User: The target is a GIY-YIG domain-containing protein: MYYLYVLKCADGTLYTGITMDLKKRVMEHNTSNVLGARYTRSRRPVYLVYSKEAGDESAAKSEEYRFKQLSRAAKLALLKLKK

The starting nanobody, numbered sequentially, is: QVQLQESGGGLVQPGGSLRLSCAASGSIGDIINMGWYRQTPGNQRELVATINAFGIIDYADSLKGRFTISRENAENTVYLQMNSLKPEDTAIYYCKYLTQDEGPVVDIYWGQGTQVTVSS

Computed backbone of the complex, before any changes:
């Protein structure tokens, strides 16, 4: 099972990804310079603010792509987050 | 230590209704998601519904319209209202909490499960 997830970074920006293990992935973003991501590494700490079951890897990648095409304003409105 | 207390399961006739509840106790941090899953023998747990801290709800497509998830904001409690129950809804129902502390560390908690039986 893949999850679509969204992190809120220390600078207030959002990071979108997919994973099979939310706990492990959030830990990697905050602590691992090898397994994390460059974007989040410079913007730690990052906090999980949304997750959704997205099915298999193909379905999750499709959902991730569609979510990443949204503007910041659209993402905040969709997730009911404040600016 | 976090503990989840499930209630509201049991035996019901087809077309009947049940309301499941799950209350969390202990030091659980911030709640990201609460939800319900179900499992039949020989199968993996499947999603029923989730609700996040901001009220965003996600239902399994096949269950949309018959089941309603809700939460009590002040009490760390999640509910599942199940209407128009069918024999295929017979399963063990598990609540799940997804939490995050100040670290941040994400944790997952599962209830012990409550049996729902819809007998024809």
């Amino acid at each position: 099972m893949y999850y679509l997830y969204v992190l809120k970074c220390a600078d207030g920006t959002l990071y979108t990804g997919i994973t099979m293990d939310l706990k492990k992935r959030v830990m990697e973003h905050n602590t691992s310079n090898v397994l994390g991501a460059r974007y989040t590494r410079s913007r730690r700490p990052v906090y999980l603010v949304y997750s959704k079951e997205a099915g298999d890897e193909s379905a999750a990648k499709s959902e991730e792509y569609r979510f990443k095409q949204l503007s910041r304003a659209a993402k905040l409105a969709l997730l009911k987050l404040k600016k | 230590q976090v503990q989840l207390q499930e209630s509201g399961g049991g035996l019901v006739q087809p077309g009947g209704s049940l309301r499941l509840s799950c209350a969390a106790s202990g030091s659980i941090g911030d709640i990201i998601n609460m939800g319900w899953y179900r499992q039949t023998p020989g199968n993996q747990r499947e999603l029923v519904a989730t609700i996040n801290a901001f009220g965003i709800i996600d239902y399994a497509d096949s269950l949309k319209g018959r089941f309603t998830i809700s939460r009590e904001n002040a009490e760390n409690t999640v509910y599942l209202q199940m209407n128009s129950l069918k024999p295929e809804d017979t399963a063990i129902y598990y609540c799940k909490y997804l939490t995050q502390d100040e670290g941040p560390v994400v944790d997952i908690y599962w209830g012990q499960g409550t049996q729902v039986t819809v007998s024809s």

Expert: All structures and binding effects here are computed and would need experiments to confirm them.

User: Assume we change the nanobody's Val106 to Trp. Is binding predicted to drop?

Expert: Yes, it's predicted to drop sharply. Val106, in CDR3, nestles against the target's Lys23, Val26 and Leu48, where a helix meets a strand. With Trp, no reliable pose emerges, so the large ring probably doesn't fit.

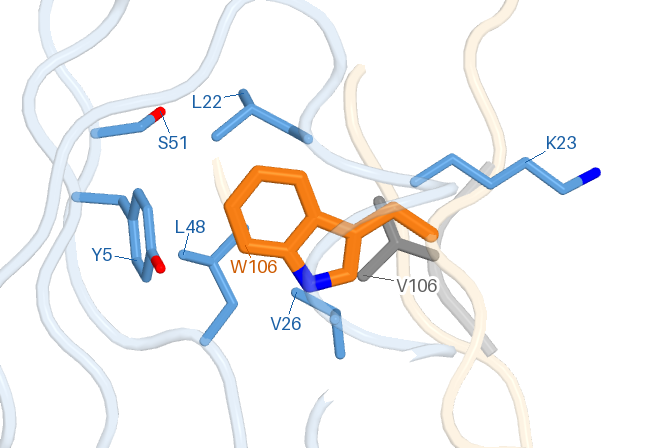
Val106 to Trp overlaid on the earlier pose near target Lys23, Val26 and Leu48, with the old side chain gray, the new orange and target residues blue. Dashes in these pictures mark polar contacts in a single prediction; the text goes by what most predictions agree on, which may be fewer bonds.

User: Does the Asn52 to His candidate retain less affinity than the starting design?

Expert: No, it's predicted to hold more. In CDR2, Asn52 only grazes target Tyr50, whereas His packs against it and hydrogen-bonds to the target's Val49 backbone. That apparently outweighs two lost hydrogen bonds, from binder Asn33 to the target's Ser51 backbone and binder Lys96 to target Tyr3. This becomes the working design.

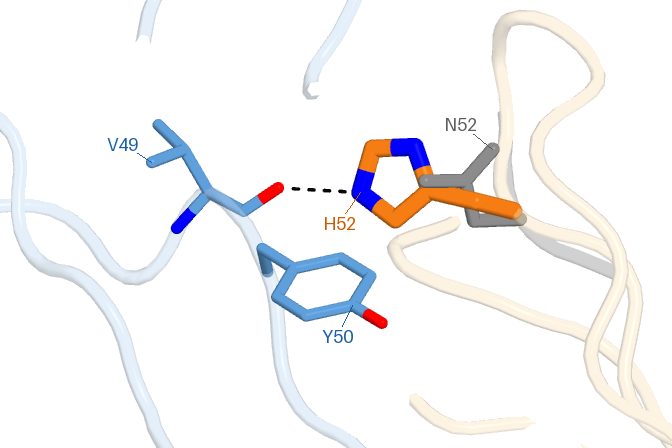
Asn52 to His, with target Val49 and Tyr50.

User: Would Asp58 to Ile make a stronger or a weaker candidate?

Expert: Much weaker, the predictions suggest. Asp58, in CDR2, lightly touches target Tyr50 and Lys52, and Ile leaves no dependable pose. Those faint contacts explain little, though a polar group may suit these neighbors better.

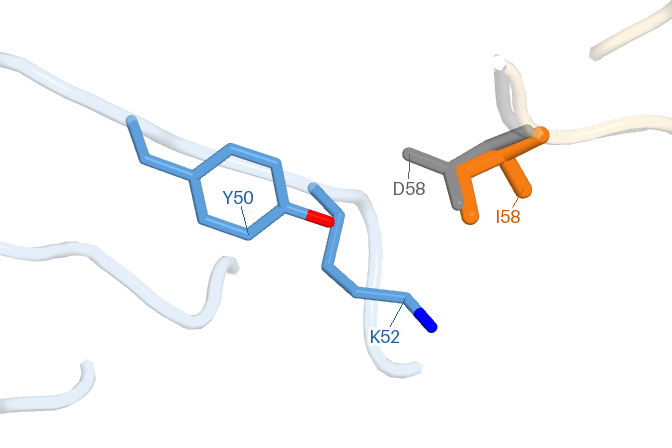
Asp58 to Ile overlaid on the earlier pose, with target Tyr50 and Lys52.

User: Suppose we make Val106 to Trp with His52 in place. Is binding predicted to fall?

Expert: Yes, steeply. Valine's fit against target Lys23, Val26 and Leu48 again gives way to an uncertain pose. The improvement in CDR2 doesn't appear to offset extra bulk here.

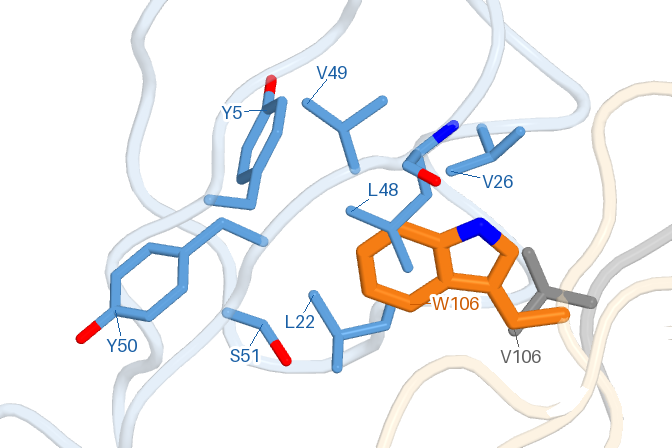
Val106 to Trp overlaid on the earlier pose, near target Leu22, Val26 and Leu48.

User: Does Phe54 to Asn leave less affinity than the working design has?

Expert: No, predicted affinity rises. Phe54, in CDR2, merely brushes target Lys80, while the Asn amide hydrogen-bonds to the backbone of target Leu79. A small polar group seems more useful than a ring with little to pack against. Asn54 joins His52 in the working design.

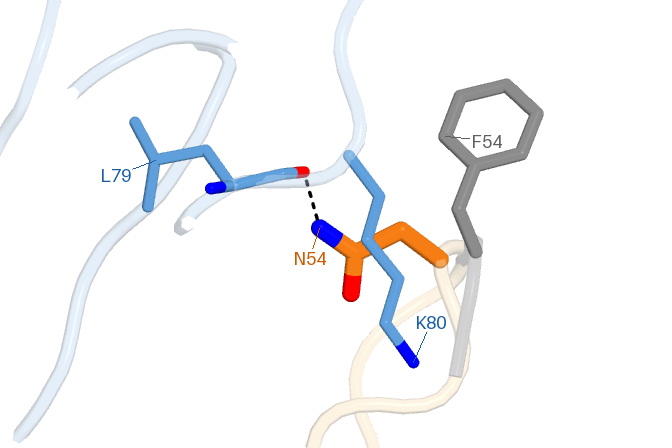
Phe54 to Asn, with target Leu79 and Lys80.

User: Would Asn54 to Asp bind more strongly or more weakly?

Expert: Far more weakly, by prediction. Asp rests against target Lys80 but loses the bond to the target's Leu79 backbone. It has Asn's shape without the amide NH₂, which suggests this spot favors a hydrogen-bond donor over a negative charge, even beside a lysine.

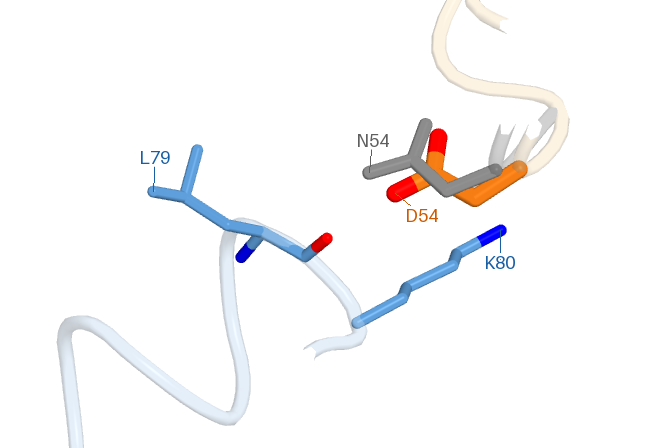
Asn54 to Asp, with target Leu79 and Lys80.

User: Assume Pro104 to Ile and Val105 to Lys go in together. Is binding predicted to drop?

Expert: Yes, it's predicted to drop a long way. In CDR3, Ile104 packs on target Asn30 and Tyr47 as Pro does, and Lys105 skims target Lys23 as Val does. The contacts don't explain the loss, and neither replacement can be singled out.

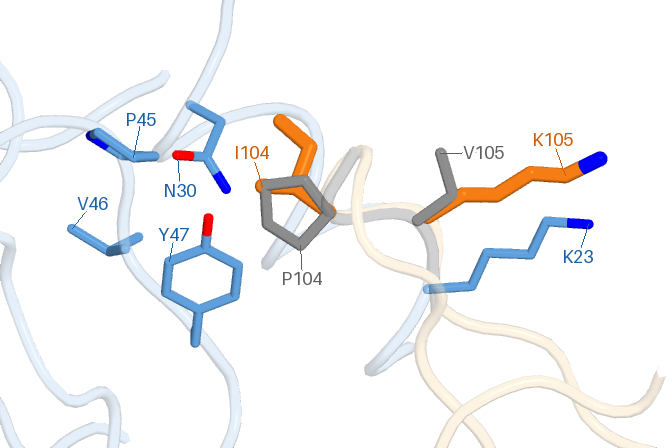
Pro104 to Ile and Val105 to Lys, with target Lys23, Asn30 and Tyr47.

User: With Gln100 to Ile and Val106 to Met, does the nanobody retain less affinity?

Expert: Yes, far less is predicted. Gln100, in CDR3, lies against target Tyr47 and Leu48 and hydrogen-bonds to the latter's backbone, while Val106 also touches that leucine. The candidate has no trustworthy pose. An Ile side chain cannot hydrogen-bond and Met needs more room, but this pair doesn't separate their effects.

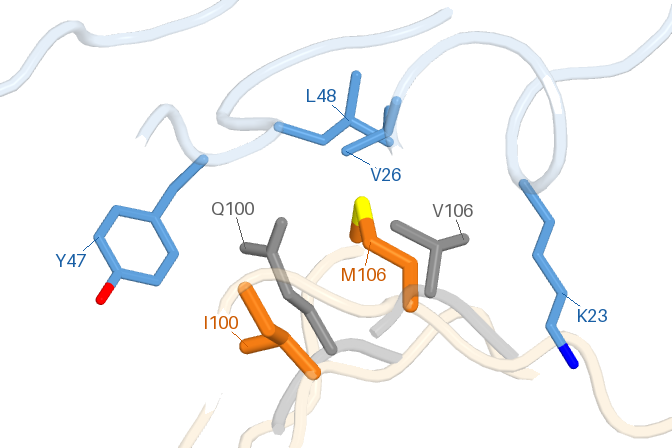
Gln100 to Ile and Val106 to Met, with target Lys23, Val26, Tyr47 and Leu48.

User: Would Pro104 to Ala be a stronger or a weaker candidate?

Expert: Neither; it's predicted to be about equivalent. Ala keeps the packing on target Tyr47 and gives up target Asn30, so that second contact and the proline ring both look dispensable. The working design keeps Pro.

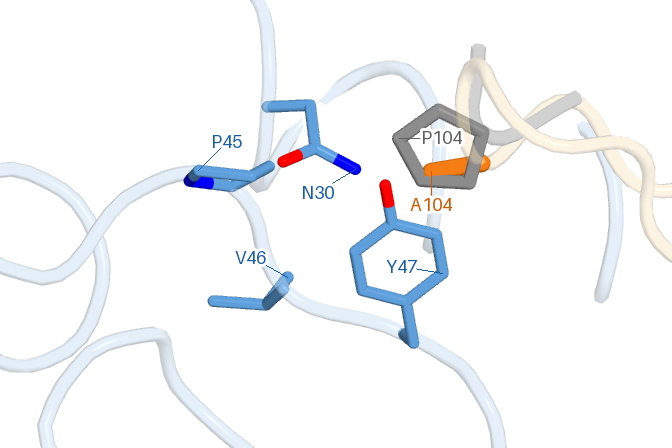
Pro104 to Ala, with target Asn30 and Tyr47.

User: Say we change Ile56 to Leu. Is binding predicted to decline?

Expert: No, it's predicted to stay roughly level. Both side chains pack from CDR2 onto target Tyr50 and Leu79, so this hydrophobic patch seems to accept either branching pattern. Ile stays.

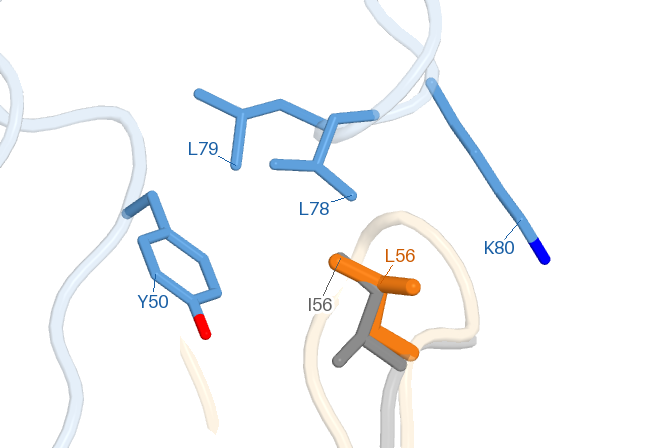
Ile56 to Leu, with target Tyr50 and Leu79.

User: Does a candidate with Ile32 to Pro and Asn54 to Gly retain less affinity?

Expert: Yes, much less in the predictions. Ile32, in CDR1, sits against target Leu48, and Asn54 bonds to the target's Leu79 backbone. With both replaced, the pose is unresolved. Pro restricts the backbone and Gly removes the amide, so either or both could be responsible.

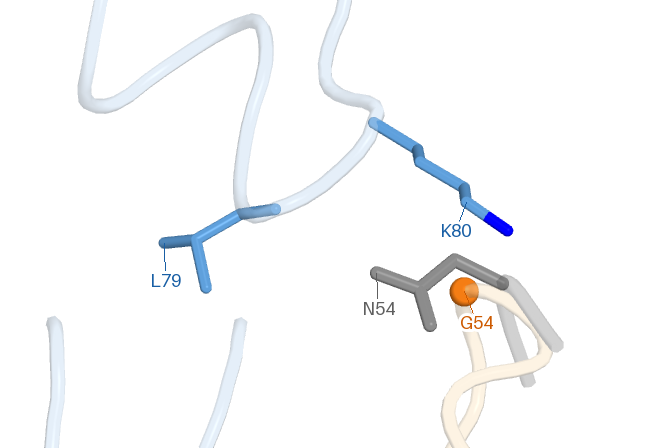
Asn54 to Gly overlaid on the earlier pose, with target Leu79 and Lys80.

User: Would Val105 to Tyr strengthen or weaken binding?

Expert: It's expected to weaken it. Val105 only just reaches target Lys23, and Tyr makes no lasting contact with the target. The ring gains nothing, though losing so faint a contact hardly explains the decline.

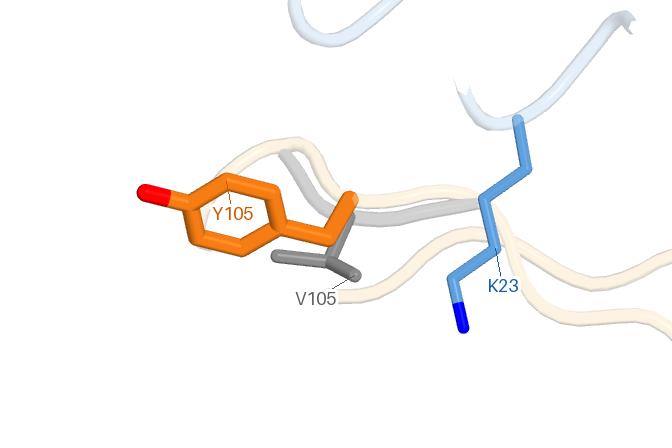
Val105 to Tyr, with target Lys23.

User: Assume Ile32 to Ser is introduced. Is binding predicted to drop?

Expert: Yes, it's predicted to drop heavily. Ile32 packs on target Leu48, and with small, polar Ser there is no convincing pose. As a lone replacement, it suggests that hydrophobic cover over this leucine matters.

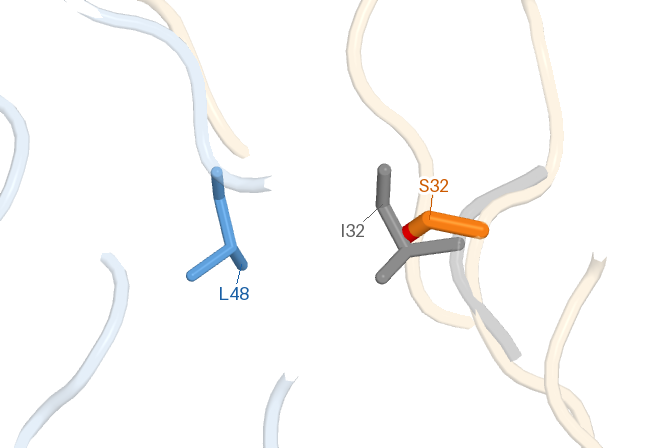
Ile32 to Ser, with target Leu48.

User: Does the Pro104 to Lys candidate retain less affinity?

Expert: Yes, it's predicted to retain less. Lys gives up the packing on target Asn30 and Tyr47 and just grazes target Val26. Since Ala keeps the tyrosine contact and holds level, that contact may be the useful one, although the Ile104 and Lys105 pair shows that keeping it is no guarantee.

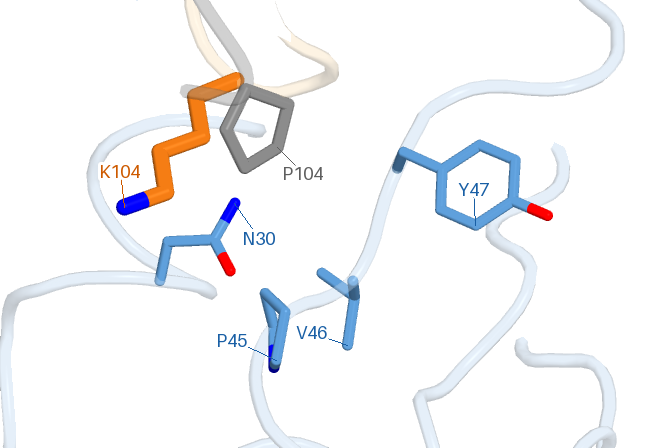
Pro104 to Lys, with target Asn30 and Tyr47.

User: Would Val106 to Met alone be a stronger or a weaker candidate?

Expert: Much weaker, as modelled. Met keeps valine's contacts with target Lys23, Val26 and Leu48, reaches target Leu22 and adds a backbone hydrogen bond with that lysine. Binder Asp58 also gains a bond to target Tyr50. However, binder Tyr37 stops packing on target Glu53, and binder Leu98 on target Leu22.

The longer side chain may shift the nanobody's seating, so more local contacts need not mean a better interface. Met could also account for the earlier loss alongside Ile100, leaving that replacement's own effect unknown.

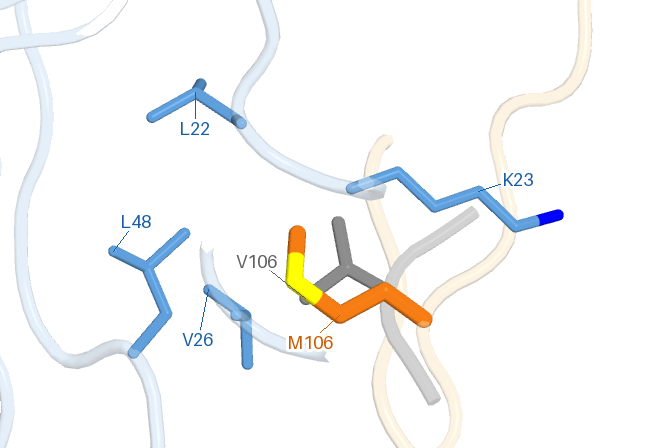
Val106 to Met, with target Leu22, Lys23, Val26 and Leu48.

User: Suppose we combine Asp58 to Glu and Glu102 to Lys. Is binding predicted to fall?

Expert: No, it's predicted to rise. Where Asp58 barely reaches target Tyr50 and Lys52, the longer Glu hydrogen-bonds to that tyrosine. Position 102, in CDR3, keeps its backbone hydrogen bond with target Tyr47 despite the charge reversal. The new bond is a plausible reason, but neither replacement is tested alone. Both enter the working design.

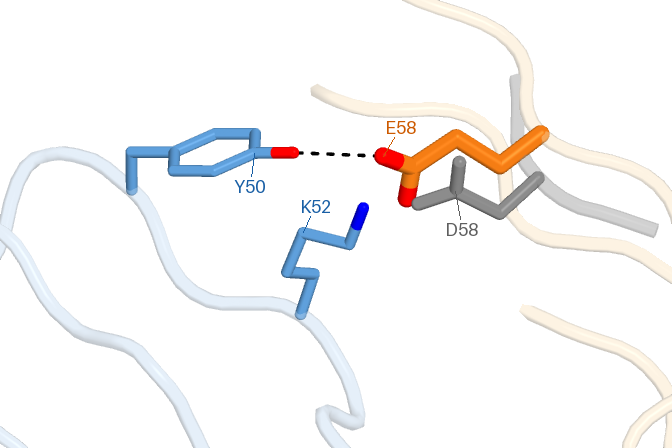
Asp58 to Glu, with target Tyr50 and Lys52.

User: On that working design, does Ile56 to Leu retain less affinity?

Expert: No, predicted affinity is about the same. Ile packs on target Tyr50, Leu79 and Lys80 here, whereas Leu keeps only the tyrosine, which may therefore be the main partner. Ile stays.

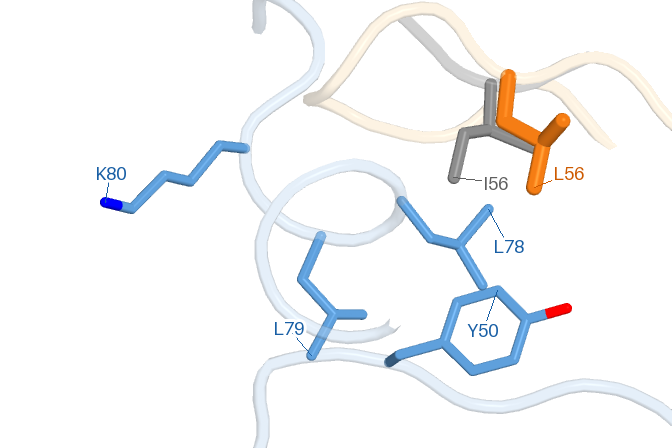
Ile56 to Leu, with target Tyr50, Leu79 and Lys80.

User: Which design is best overall?

Expert: The one carrying Asn52 to His, Phe54 to Asn, Asp58 to Glu and Glu102 to Lys: QVQLQESGGGLVQPGGSLRLSCAASGSIGDIINMGWYRQTPGNQRELVATIHANGIIEYADSLKGRFTISRENAENTVYLQMNSLKPEDTAIYYCKYLTQDKGPVVDIYWGQGTQVTVSS

It's predicted to bind far better than the starting nanobody, with a confidently modelled interface.

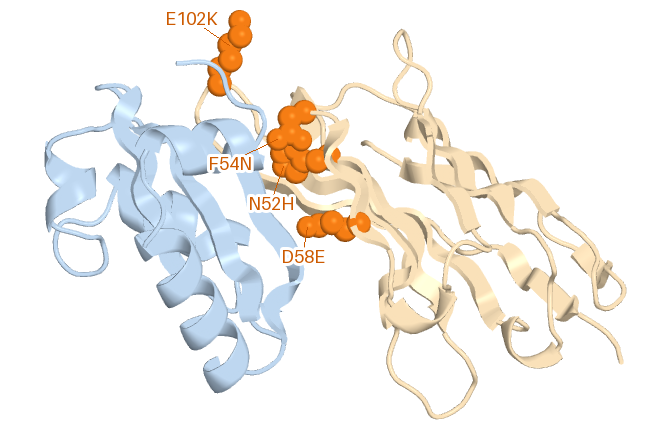
The final complex, with the target pale blue, the binder pale orange and the changed side chains as orange spheres.

User: What does this target want from a binder?

Expert: The predictions favor close hydrophobic packing around target Leu48, with binder Ile32 against it and compact Val106 between it and the helix bearing target Lys23 and Val26. Around target Tyr50, they favor the binder's His52 ring, Ile or Leu at 56, and probably a hydrogen-bonding Glu58. Binder position 54 suits a neutral amide that reaches the target's Leu79 backbone, and 104 suits a small Pro or Ala against target Tyr47.

The best model also keeps binder Gln100 and Lys102 hydrogen-bonded along the target's Tyr47 and Leu48 strand, and binder Asp107 in a salt bridge with target Lys23. Binder Leu98 meets target Leu22, and framework Tyr37 and Leu47 meet target Glu53. None of these binder positions is varied alone.

In the binder, the predictions argue against Trp or Met at 106, Ser at 32, Asp at 54 and Ile at 58, and less strongly against Lys at 104 and Tyr at 105.